Case Study: A Three-Helix-Scale Minibinder Against the Regulatory Protein AtoC

The target is AtoC, a bacterial transcription regulator, and the sequence shown may be only one of its domains. The binder is a 63-residue minibinder.

Target sequence: MKILISGETGTGKELVARALHKNSGRSGEMVSVNCAAMPENLLESELFGHEKGAFTSAEARRIGKFERAHKGTLFLDEIGEMPLSMQPKLLRAIEDNQIERIGGEKPILVDVRIVVATNRDLAEAVRDGTFREDLYYRLNVVPISLPLLSERQGGY

Starting design: QSSFNLFILNPDDEDDKEELRYMREKLQEAYREAEENGEEFTDEDMYETADAAIKEFKARKAQ

Predicted starting complex, target first:
């Protein structure tokens, strides 16, 4: 069960995600990741974790945010910035309810409600080839859009 | 115009879709009321509206 939120980072959209989590009845935590906040290789490890030795600086196993959100909610902010190469991994997690750590072979079952947010036009991103159409189809079931009130357009 | 958009990521349950549509309706309604009154629709207003809408929807389904 997944929800996409579109809009500016760190304000009302995260609070809407928190309201959805609070009322979900889920026993796990809400875990947040901003897809634009770090380089691709760090983002992949942040989300999916890694085994010891999965890459040069992987000195110990890391438990990713998907696993930490088990039985809870994973909020993915700025999903339009997710690198194209990682989008298949996200889609697989949605479809199969399981992930694999970087450098691991064993599937890990996860029960995660996924809420996503973006201020980008994802349909345009699909046409540009920077967002997968199959992932977009899974994300765009009930679009919700709210205007922001600001004399300075988005707070500037 | 705000760039804030909320999407549902592959809801498997028709009740979940209805819940989110109801929440969307209540958020849009609250926004319009604030605009008519010349008031800002704050992050607190957004959270409170979403929270109340979801609770109301779930209470109706629990009967």
């Amino acid at each position: 069960m997944k929800i996409l939120i579109s809009g500016e980072t760190g304000t009302g959209k995260e609070l809407v995600a928190r309201a959805l989590h609070k009322n979900s009845g889920r026993s796990g935590e809400m875990v947040s990741v901003n897809c634009a906040a770090m380089p691709e290789n760090l983002l992949e490890s942040e989300l999916f974790g890694h085994e010891k030795g999965a890459f040069t600086s992987a000195e110990a196993r890391r438990i990713g945010k998907f696993e930490r959100a088990h039985k809870g909610t994973l909020f993915l902010d700025e999903i339009g910035e997710m690198p194209l190469s990682m989008q298949p991994k996200l889609l697989r997690a949605i479809e199969d309810n399981q992930i694999e750590r970087i450098g691991g072979e064993k599937p890990i079952l996860v029960d995660v409600r996924i809420v996503v947010a973006t201020n980008r036009d994802l349909a345009e991103a699909v046409r540009d080839g920077t967002f997968r159409e199959d992932l977009y189809y899974r994300l765009n079931v009930v679009p919700i859009s709210l205007p922001l009130l600001s004399e300075r357009q988005g707070g500037y | 115009q705000s760039s804030f958009n909320l999407f549902i990521l592959n809801p498997d349950d028709e009740d979940d879709k209805e819940e989110l549509r109801y929440m969307r309706e209540k958020l849009q309604e609250a926004y319009r009321e604030a605009e008519e009154n010349g008031e800002e629709f704050t992050d607190e207003d957004m959270y409170e509206t979403a929270d109340a809408a979801i609770k109301e929807f779930k209470a109706r389904k629990a009967q």

The site combines two target strands, Arg113 to Thr118 and Ile144 to Pro147, with helical residues from Gly12 to Asn23 and loop residues such as Asn140, Val142, Pro143 and Leu148. Much of this surface is greasy, but Lys13, Lys22, Arg113 and Arg138 add positive charge. In the starting model, the binder's first strand (Phe4 to Ile8) lies against the target strands, while its two helices cover the target's helical face and nearby loops. Binder Asp51 pairs with target Lys22 in a salt bridge, and binder Tyr47 packs on target Leu15 and Ala19.

No binding has been measured here: the structures, and every effect described, come from computation. Each mutant is compared with the baseline, meaning the best design so far.

Mutant 1 combines L9E and Y31D. Binder Leu9, in the loop after the first strand, packs on target Ile94, Ile114, Val116, Arg138 and Leu139. Binder Tyr31, on helix 1, packs on target Pro147. The calculation neither favors nor disfavors the pair, so the baseline stays. Glu9 forms a salt bridge with target Arg138 and a backbone-to-backbone hydrogen bond with target Lys2, while Asp31 forms a salt bridge with target Arg152. These charge pairings may offset the greasy contact that is given up.

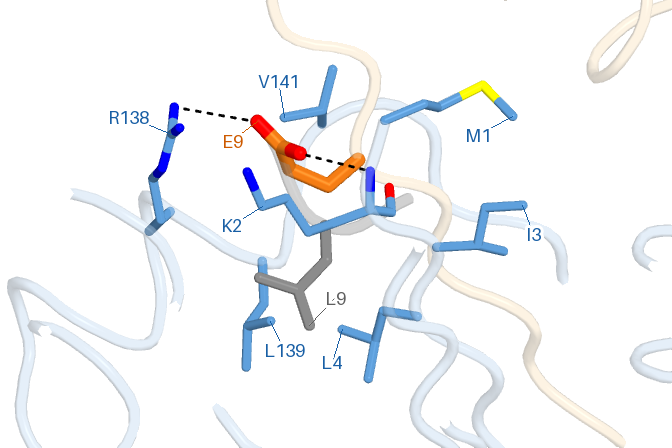
L9E on the binder, with the old side chain in gray, the new one in orange and target residues including Lys2, Arg138 and Leu139 in blue. Dashes in these pictures mark polar contacts in a single prediction; the description keeps to bonds found in a majority of the models.

Mutant 2 combines F7Y and R21E. Binder Phe7, on the first strand, packs on target Asn140 and Pro143; binder Arg21, on helix 1, only grazes target Val142. The result is level with the baseline, which is kept. Tyr7 packs on target Val116, Leu122, Leu139 and Val141 and gains a backbone-to-backbone hydrogen bond with Val116, and Glu21 now packs on Val142. Tyrosine keeps the aromatic ring, which may be why the exchange is tolerated, but the added contacts bring no predicted benefit.

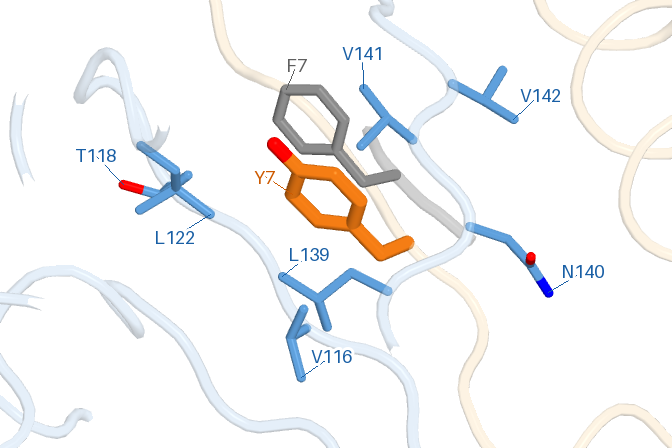
F7Y on the binder, near target Val116, Leu122, Leu139 and Val141.

Mutant 3 combines F4R and E39V. Binder Phe4, on the first strand, packs on target Ser6, Gly7, Lys13, Leu146 and Leu148, and shares a backbone-to-backbone hydrogen bond with Leu146. Binder Glu39, in the loop between the helices, lies just within reach of target Leu149. Again the calculation sees no real difference, and the baseline is unchanged. The binder shifts in its modelled position: Arg4 has only loose contacts, Val39 has no lasting one, and binder Leu27, Gln28 and Tyr31 now pack on target Leu148. Those new helix contacts may make up for the lost phenylalanine.

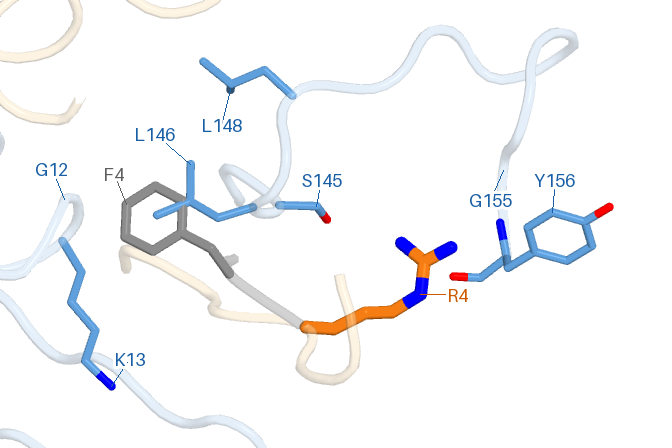
F4R on the binder, near target Lys13, Ser145, Leu146 and Leu148.

Mutant 4 combines L9W and R21L. Binder Leu9 has the greasy contacts described for mutant 1, and binder Arg21 still only grazes target Val142. The substitutions are scarcely distinguished from the baseline, which stands. Trp9 packs on target Ile94, Ile114 and Arg138 and adds a backbone-to-backbone hydrogen bond with Ile114, but loses Val116 and Leu139. Leu21 touches Val142 as lightly as arginine did. The larger ring at position 9 seems to trade contacts rather than add to them.

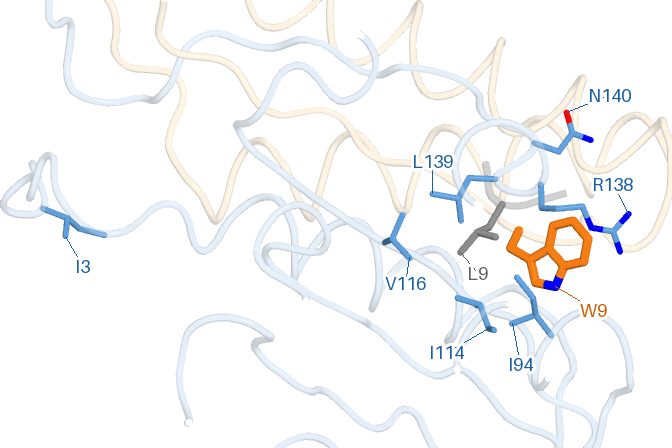
L9W on the binder, near target Ile94, Ile114, Val116, Arg138 and Leu139.

Mutant 5 combines P11V and D43G. Binder Pro11, in the loop before helix 1, has no lasting target contact, while binder Asp43, at the start of helix 2, packs on target Thr11 and Gly12. This mutant is favored by the calculation and becomes the baseline. Val11 still makes no lasting contact, and Gly43 comes only loosely near target Gly12, Leu15 and Leu149. Elsewhere, binder Ser2 gains a backbone-to-backbone hydrogen bond with target Leu148, and binder Phe4 reaches Asn119 and Pro147, although binder Met46 loses Val16 and Leu146. The contacts at the edited positions do not explain the gain, and the two substitutions cannot be separated.

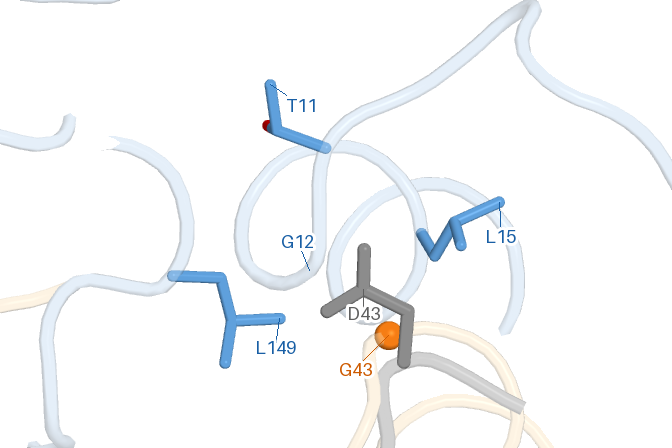
D43G on the binder, near target Thr11, Gly12, Leu15 and Leu149.

Mutant 6 combines N5T and I8V, both on the first strand. Binder Asn5 holds a backbone-to-backbone hydrogen bond with target Thr118, and binder Ile8 packs on target Leu20, Arg113 and Val115. The calculation favors this pair too, and it is carried forward as the baseline. Thr5 keeps the backbone bond, packs on target Pro143 and forms a hydrogen bond to Ser145. Val8 keeps Arg113 and Val115 but gives up Leu20. Threonine has both a methyl and a hydroxyl group, which plausibly suits a spot between a proline and a serine, though the share owed to each substitution is unknown.

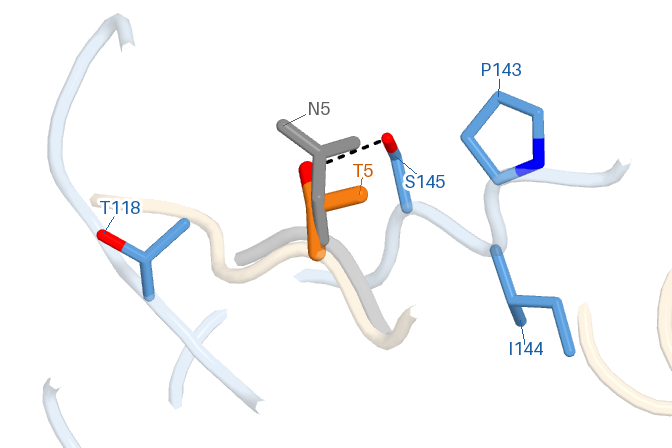
N5T on the binder, near target Thr118, Pro143, Ile144 and Ser145.

Mutant 7 combines S3T and L9A. Binder Ser3, at the start of the first strand, has only glancing contact with target Asn119, Leu146, Pro147 and Leu148. Binder Leu9 packs on target Ile94, Ile114 and Leu139 and shares a backbone-to-backbone hydrogen bond with Ile114. Here the mutant is strongly favored by the calculation, and it replaces the baseline. Thr3 now packs on Leu146, while Ala9 keeps Ile94, Ile114 and the backbone bond. Next to it, the side chain of binder Asn10 gains a hydrogen bond to the backbone of Ile94. The smaller residue at position 9 may leave room for that contact, but the two substitutions were made together.

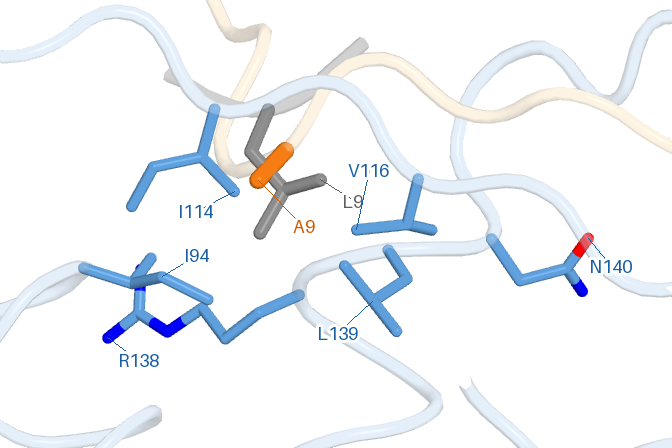
L9A on the binder, near target Ile94, Ile114, Val116, Arg138 and Leu139.

Mutant 8 combines M23I and R24Y, neighbors on helix 1. Binder Met23 packs on target Val16 and Leu20. Binder Arg24 packs on target Ile144, and its side chain forms a hydrogen bond to the backbone of Pro143. The pair is disfavored by the calculation, and the baseline holds. Ile23 only skims Leu20 and Ile144. Tyr24 packs on Ile144 and Ser145 and bonds to the backbone of Ser145 instead of Pro143. Because Tyr24 finds a replacement bond, the weaker packing at position 23 is a possible cause, not a proven one.

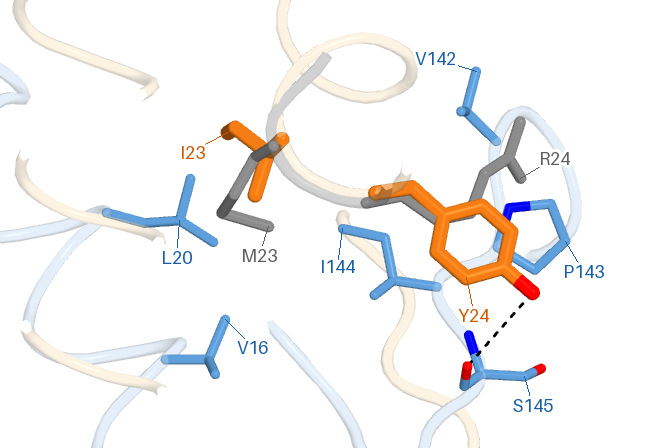
R24Y and M23I on the binder, near target Val16, Leu20, Pro143, Ile144 and Ser145.

Mutant 9 combines Q28K and F41V. The side chain of binder Gln28, on helix 1, forms a hydrogen bond to the backbone of target Ser145, and binder Phe41, in the loop before helix 2, lies at the edge of target Leu149. The calculation rates the mutant and the baseline as near equals, so nothing is carried forward. Lys28 loses the bond and only brushes Ser145 and Leu146; Val41 stays as loosely placed as phenylalanine was. Binder Tyr31 now packs on Leu146, which may help to balance the loss.

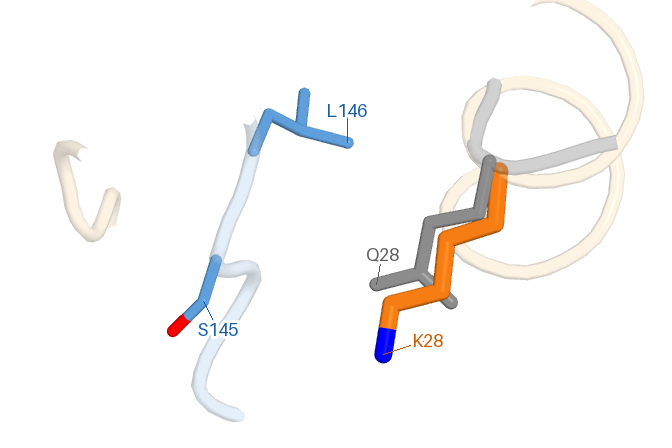
Q28K on the binder, near target Ser145 and Leu146.

Mutant 10 combines T3M and R21W. Binder Thr3 packs on target Leu146, and binder Arg21 again merely grazes Val142. The calculation shows no clear preference, and the baseline remains. Met3 packs on Leu146 and Pro147, and Trp21 packs on Val142, but nearby binder residues lose contacts: Lys17 with Val142, Leu20 with Ile144 and Met23 with Val16. Larger greasy side chains gain their own contacts here, apparently at their neighbors' expense.

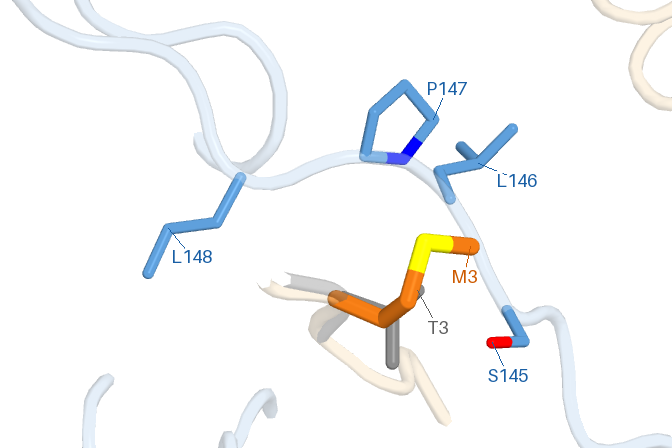
T3M on the binder, near target Ser145, Leu146, Pro147 and Leu148.

Mutant 11 combines V8T and Q28R. Binder Val8 packs on target Arg113, and the side chain of binder Gln28 forms a hydrogen bond to the backbone of Ser145. This mutant is disfavored by the calculation, leaving the baseline in place. Thr8 has only loose contacts, among them Arg113, Ile114 and Val115, and Arg28 merely skims Ser145. Binder Leu6 and Leu20 also lose their packing on target Ile144. Threonine is more polar than valine, which may suit this spot less well, but the change at position 28 could contribute.

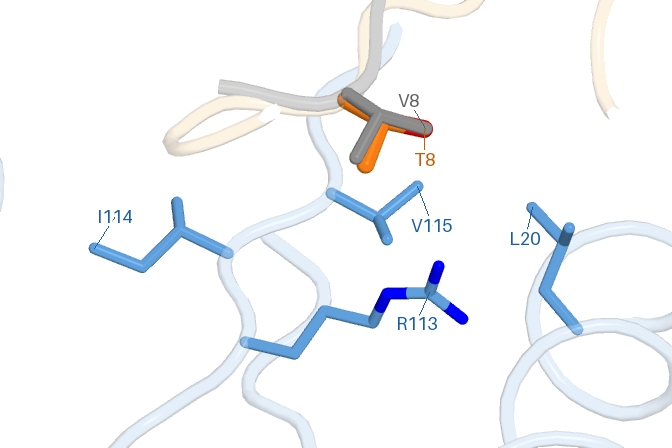
V8T on the binder, near target Leu20, Arg113, Ile114 and Val115.

Mutant 12 combines F4H and K58A. Binder Phe4 now packs on target Lys13, Leu146, Pro147 and Leu148 and holds the backbone-to-backbone hydrogen bond with Leu146. Binder Lys58, near the end of helix 2, packs on target Asn23. The calculation disfavors the combination, and the baseline is retained. His4 keeps the backbone bond and adds a hydrogen bond to Lys13, but no longer packs on Leu146 or Pro147; Ala58 has no lasting contact. Histidine is smaller and more polar than phenylalanine, a likely drawback beside these greasy residues.

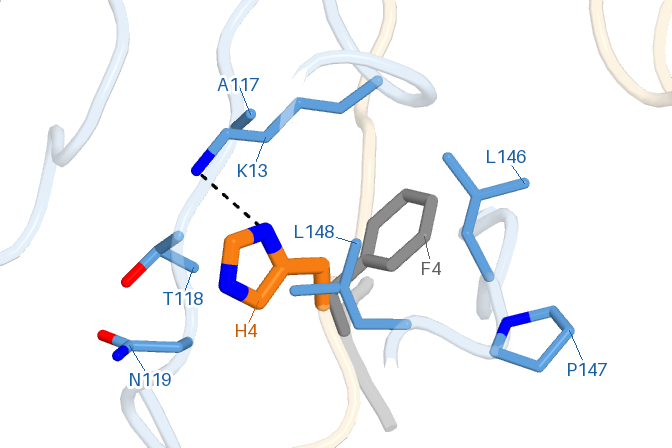
F4H on the binder, near target Lys13, Asn119, Leu146, Pro147 and Leu148.

Mutant 13 combines L6K and K17R. Binder Leu6, in the middle of the first strand, packs on target Val16, Val115 and Ile144 and shares a backbone-to-backbone hydrogen bond with Ile144. Binder Lys17, on helix 1, packs on target Val141 and Val142. The mutant is strongly disfavored by the calculation, and the baseline stands. The binder shifts in the model, and Lys6 keeps none of that packing, with only a backbone-to-backbone bond to Thr118. Arg17 retains both valines, so the likelier problem is a charge placed among greasy residues at position 6.

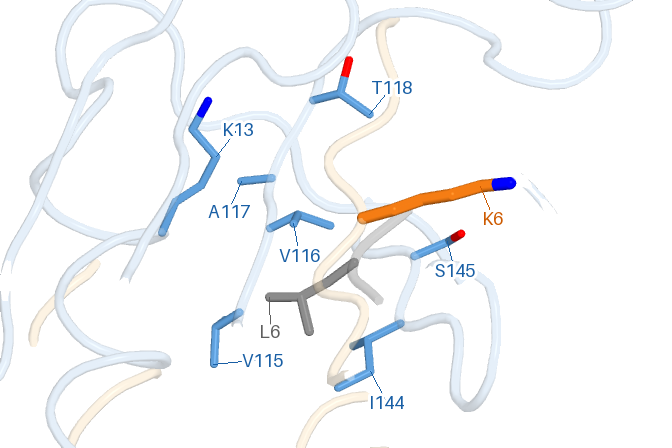
L6K on the binder, near target Val115, Thr118, Ile144 and Ser145.

Mutant 14 combines N10V and E40S. Binder Asn10, in the loop after the first strand, packs on target Ile94, and its side chain bonds to the backbone of Ile94 and to Arg138; its backbone also bonds to that of Arg138. Binder Glu40 is only loosely near target Arg152. The calculation disfavors this mutant, and the baseline does not change. Val10 keeps its packing on Ile94 but none of the hydrogen bonds, and Ser40 has no lasting contact. Valine's side chain cannot form hydrogen bonds, which probably accounts for part of the loss.

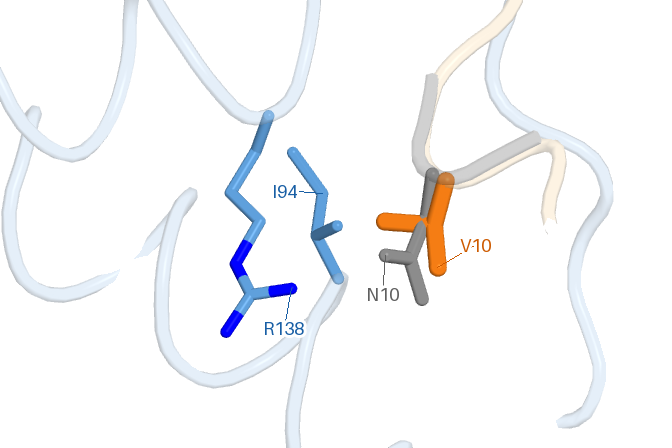
N10V on the binder, near target Ile94 and Arg138.

Mutant 15 combines L6E and K17Y. Binder Leu6 and Lys17 start with the contacts given for mutant 13. Once more the calculation strongly disfavors the mutant, and the baseline is kept. Glu6 holds the backbone bond with target Ile144 and packs on Val16, but loses Val115 and the packing on Ile144. Tyr17 still packs on Val141 and Val142. A negative charge thus appears to suit this greasy pocket no better than a positive one.

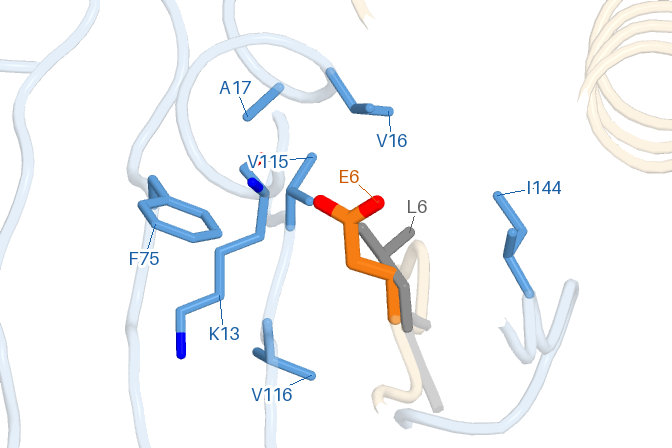
L6E on the binder, near target Val16, Val115, Val116 and Ile144.

Mutant 16 combines A9P and K55S. Binder Ala9 packs on target Ile94 and Ile114 and shares a backbone-to-backbone hydrogen bond with Ile114. Binder Lys55, on helix 2, sits close to the like charge of target Lys22. The pair is disfavored by the calculation, so the baseline stays. Pro9 adds packing on Leu139 but loses the backbone bond, and binder Asn10 loses its contacts with Ile94 and its backbone bond with Arg138. Ser55 removes the like charge and forms a hydrogen bond to Asn23. Proline's rigid backbone may disturb this loop.

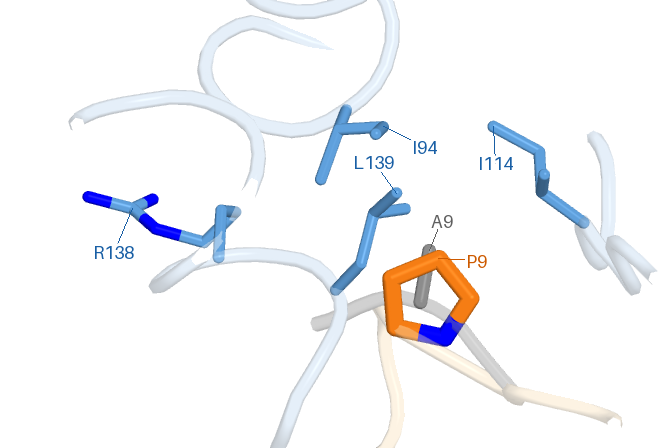
A9P on the binder, near target Ile94, Ile114, Arg138 and Leu139.

Mutant 17 combines F4L and L27A. Binder Phe4 has the contacts given for mutant 12, and binder Leu27, on helix 1, packs on target Val16 and Leu146. The calculation strongly disfavors these substitutions, and the baseline remains. Leu4 keeps Lys13 and the backbone bond with Leu146, but loses its packing on Leu146, Pro147 and Leu148. Ala27 is left with a faint contact to Leu146. Both changes shrink greasy side chains, which probably weakens the predicted packing, though their shares cannot be told apart.

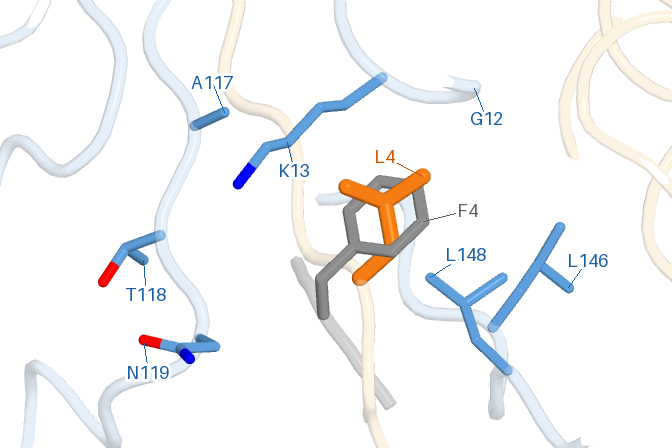
F4L on the binder, near target Lys13, Asn119, Leu146 and Leu148.

Mutant 18 combines F7W and A9I. Binder Phe7 packs on target Val116, Leu122, Leu139, Asn140 and Pro143 and shares a backbone-to-backbone hydrogen bond with Val116. Binder Ala9 has the contacts given for mutant 16. The mutant is strongly disfavored by the calculation, and the baseline is unchanged. Yet Trp7 keeps every contact and adds Thr118 and a hydrogen bond to Asn140, while Ile9 adds Val116 and Leu139. Binder Asn10 does lose its packing on Ile94 and its backbone bond with Arg138. The contacts do not fully explain so large a drop; crowding by two bulkier side chains is one possibility.

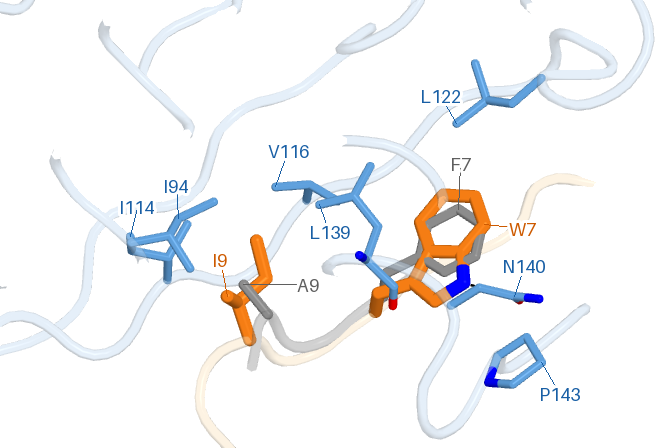
F7W and A9I on the binder, near target Ile94, Ile114, Val116, Leu139, Asn140 and Pro143.

The best design overall is mutant 7, which carries S3T, N5T, I8V, L9A, P11V and D43G. The calculation strongly favors it over the starting design, and its interface is predicted with confidence.

Final design: QSTFTLFVANVDDEDDKEELRYMREKLQEAYREAEENGEEFTGEDMYETADAAIKEFKARKAQ

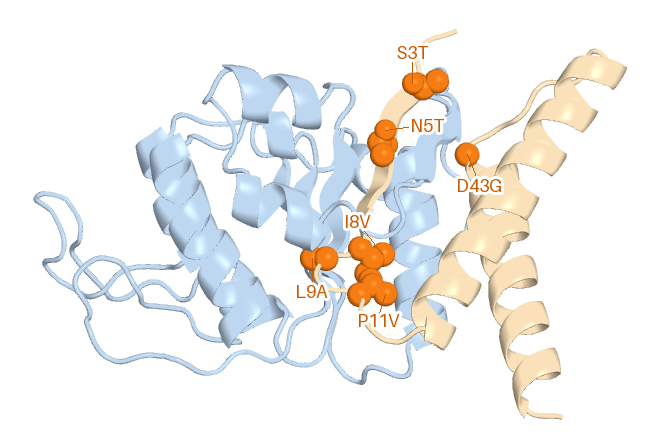
The whole final complex, with the target in pale blue, the binder in pale orange and the side chains that differ from the start as orange spheres.

What this target wants from a binder, as far as the predictions go, is a greasy first strand held against its two strands. Position 6 gives the clearest lesson: leucine suits the pocket formed by target Val16, Val115 and Ile144, and either charge is strongly disfavored, even though the partner changes at position 17 keep their contacts. Position 4 favors a large aromatic side chain near target Leu146 and Leu148. Histidine and leucine fare worse there, each alongside another change, while arginine is tolerated only in an earlier baseline with a shifted pose. Position 7 suits phenylalanine; tyrosine is neutral, and tryptophan fails only in company with A9I.

Around these anchors, smaller side chains do well. Threonine at positions 3 and 5, valine at 8 and alanine at 9 all arrive in favored pairs, so their separate shares remain open. At position 9, glutamate and tryptophan are neutral replacements for the original leucine, whereas proline and isoleucine in place of alanine belong to disfavored pairs. Asparagine at position 10 appears useful for its hydrogen bonds to target Ile94 and Arg138.

On helix 1, the predictions favor keeping Met23, Arg24 and Leu27, again with doubt because each was changed alongside another residue. Position 21 is permissive: glutamate, leucine and tryptophan all appear in neutral mutants. The predictions therefore advise against charge at position 6, loss of greasy bulk at position 4, and loss of hydrogen bonding at position 10. They also caution against judging a substitution by its new contacts alone, since mutant 18 gains several and is still strongly disfavored.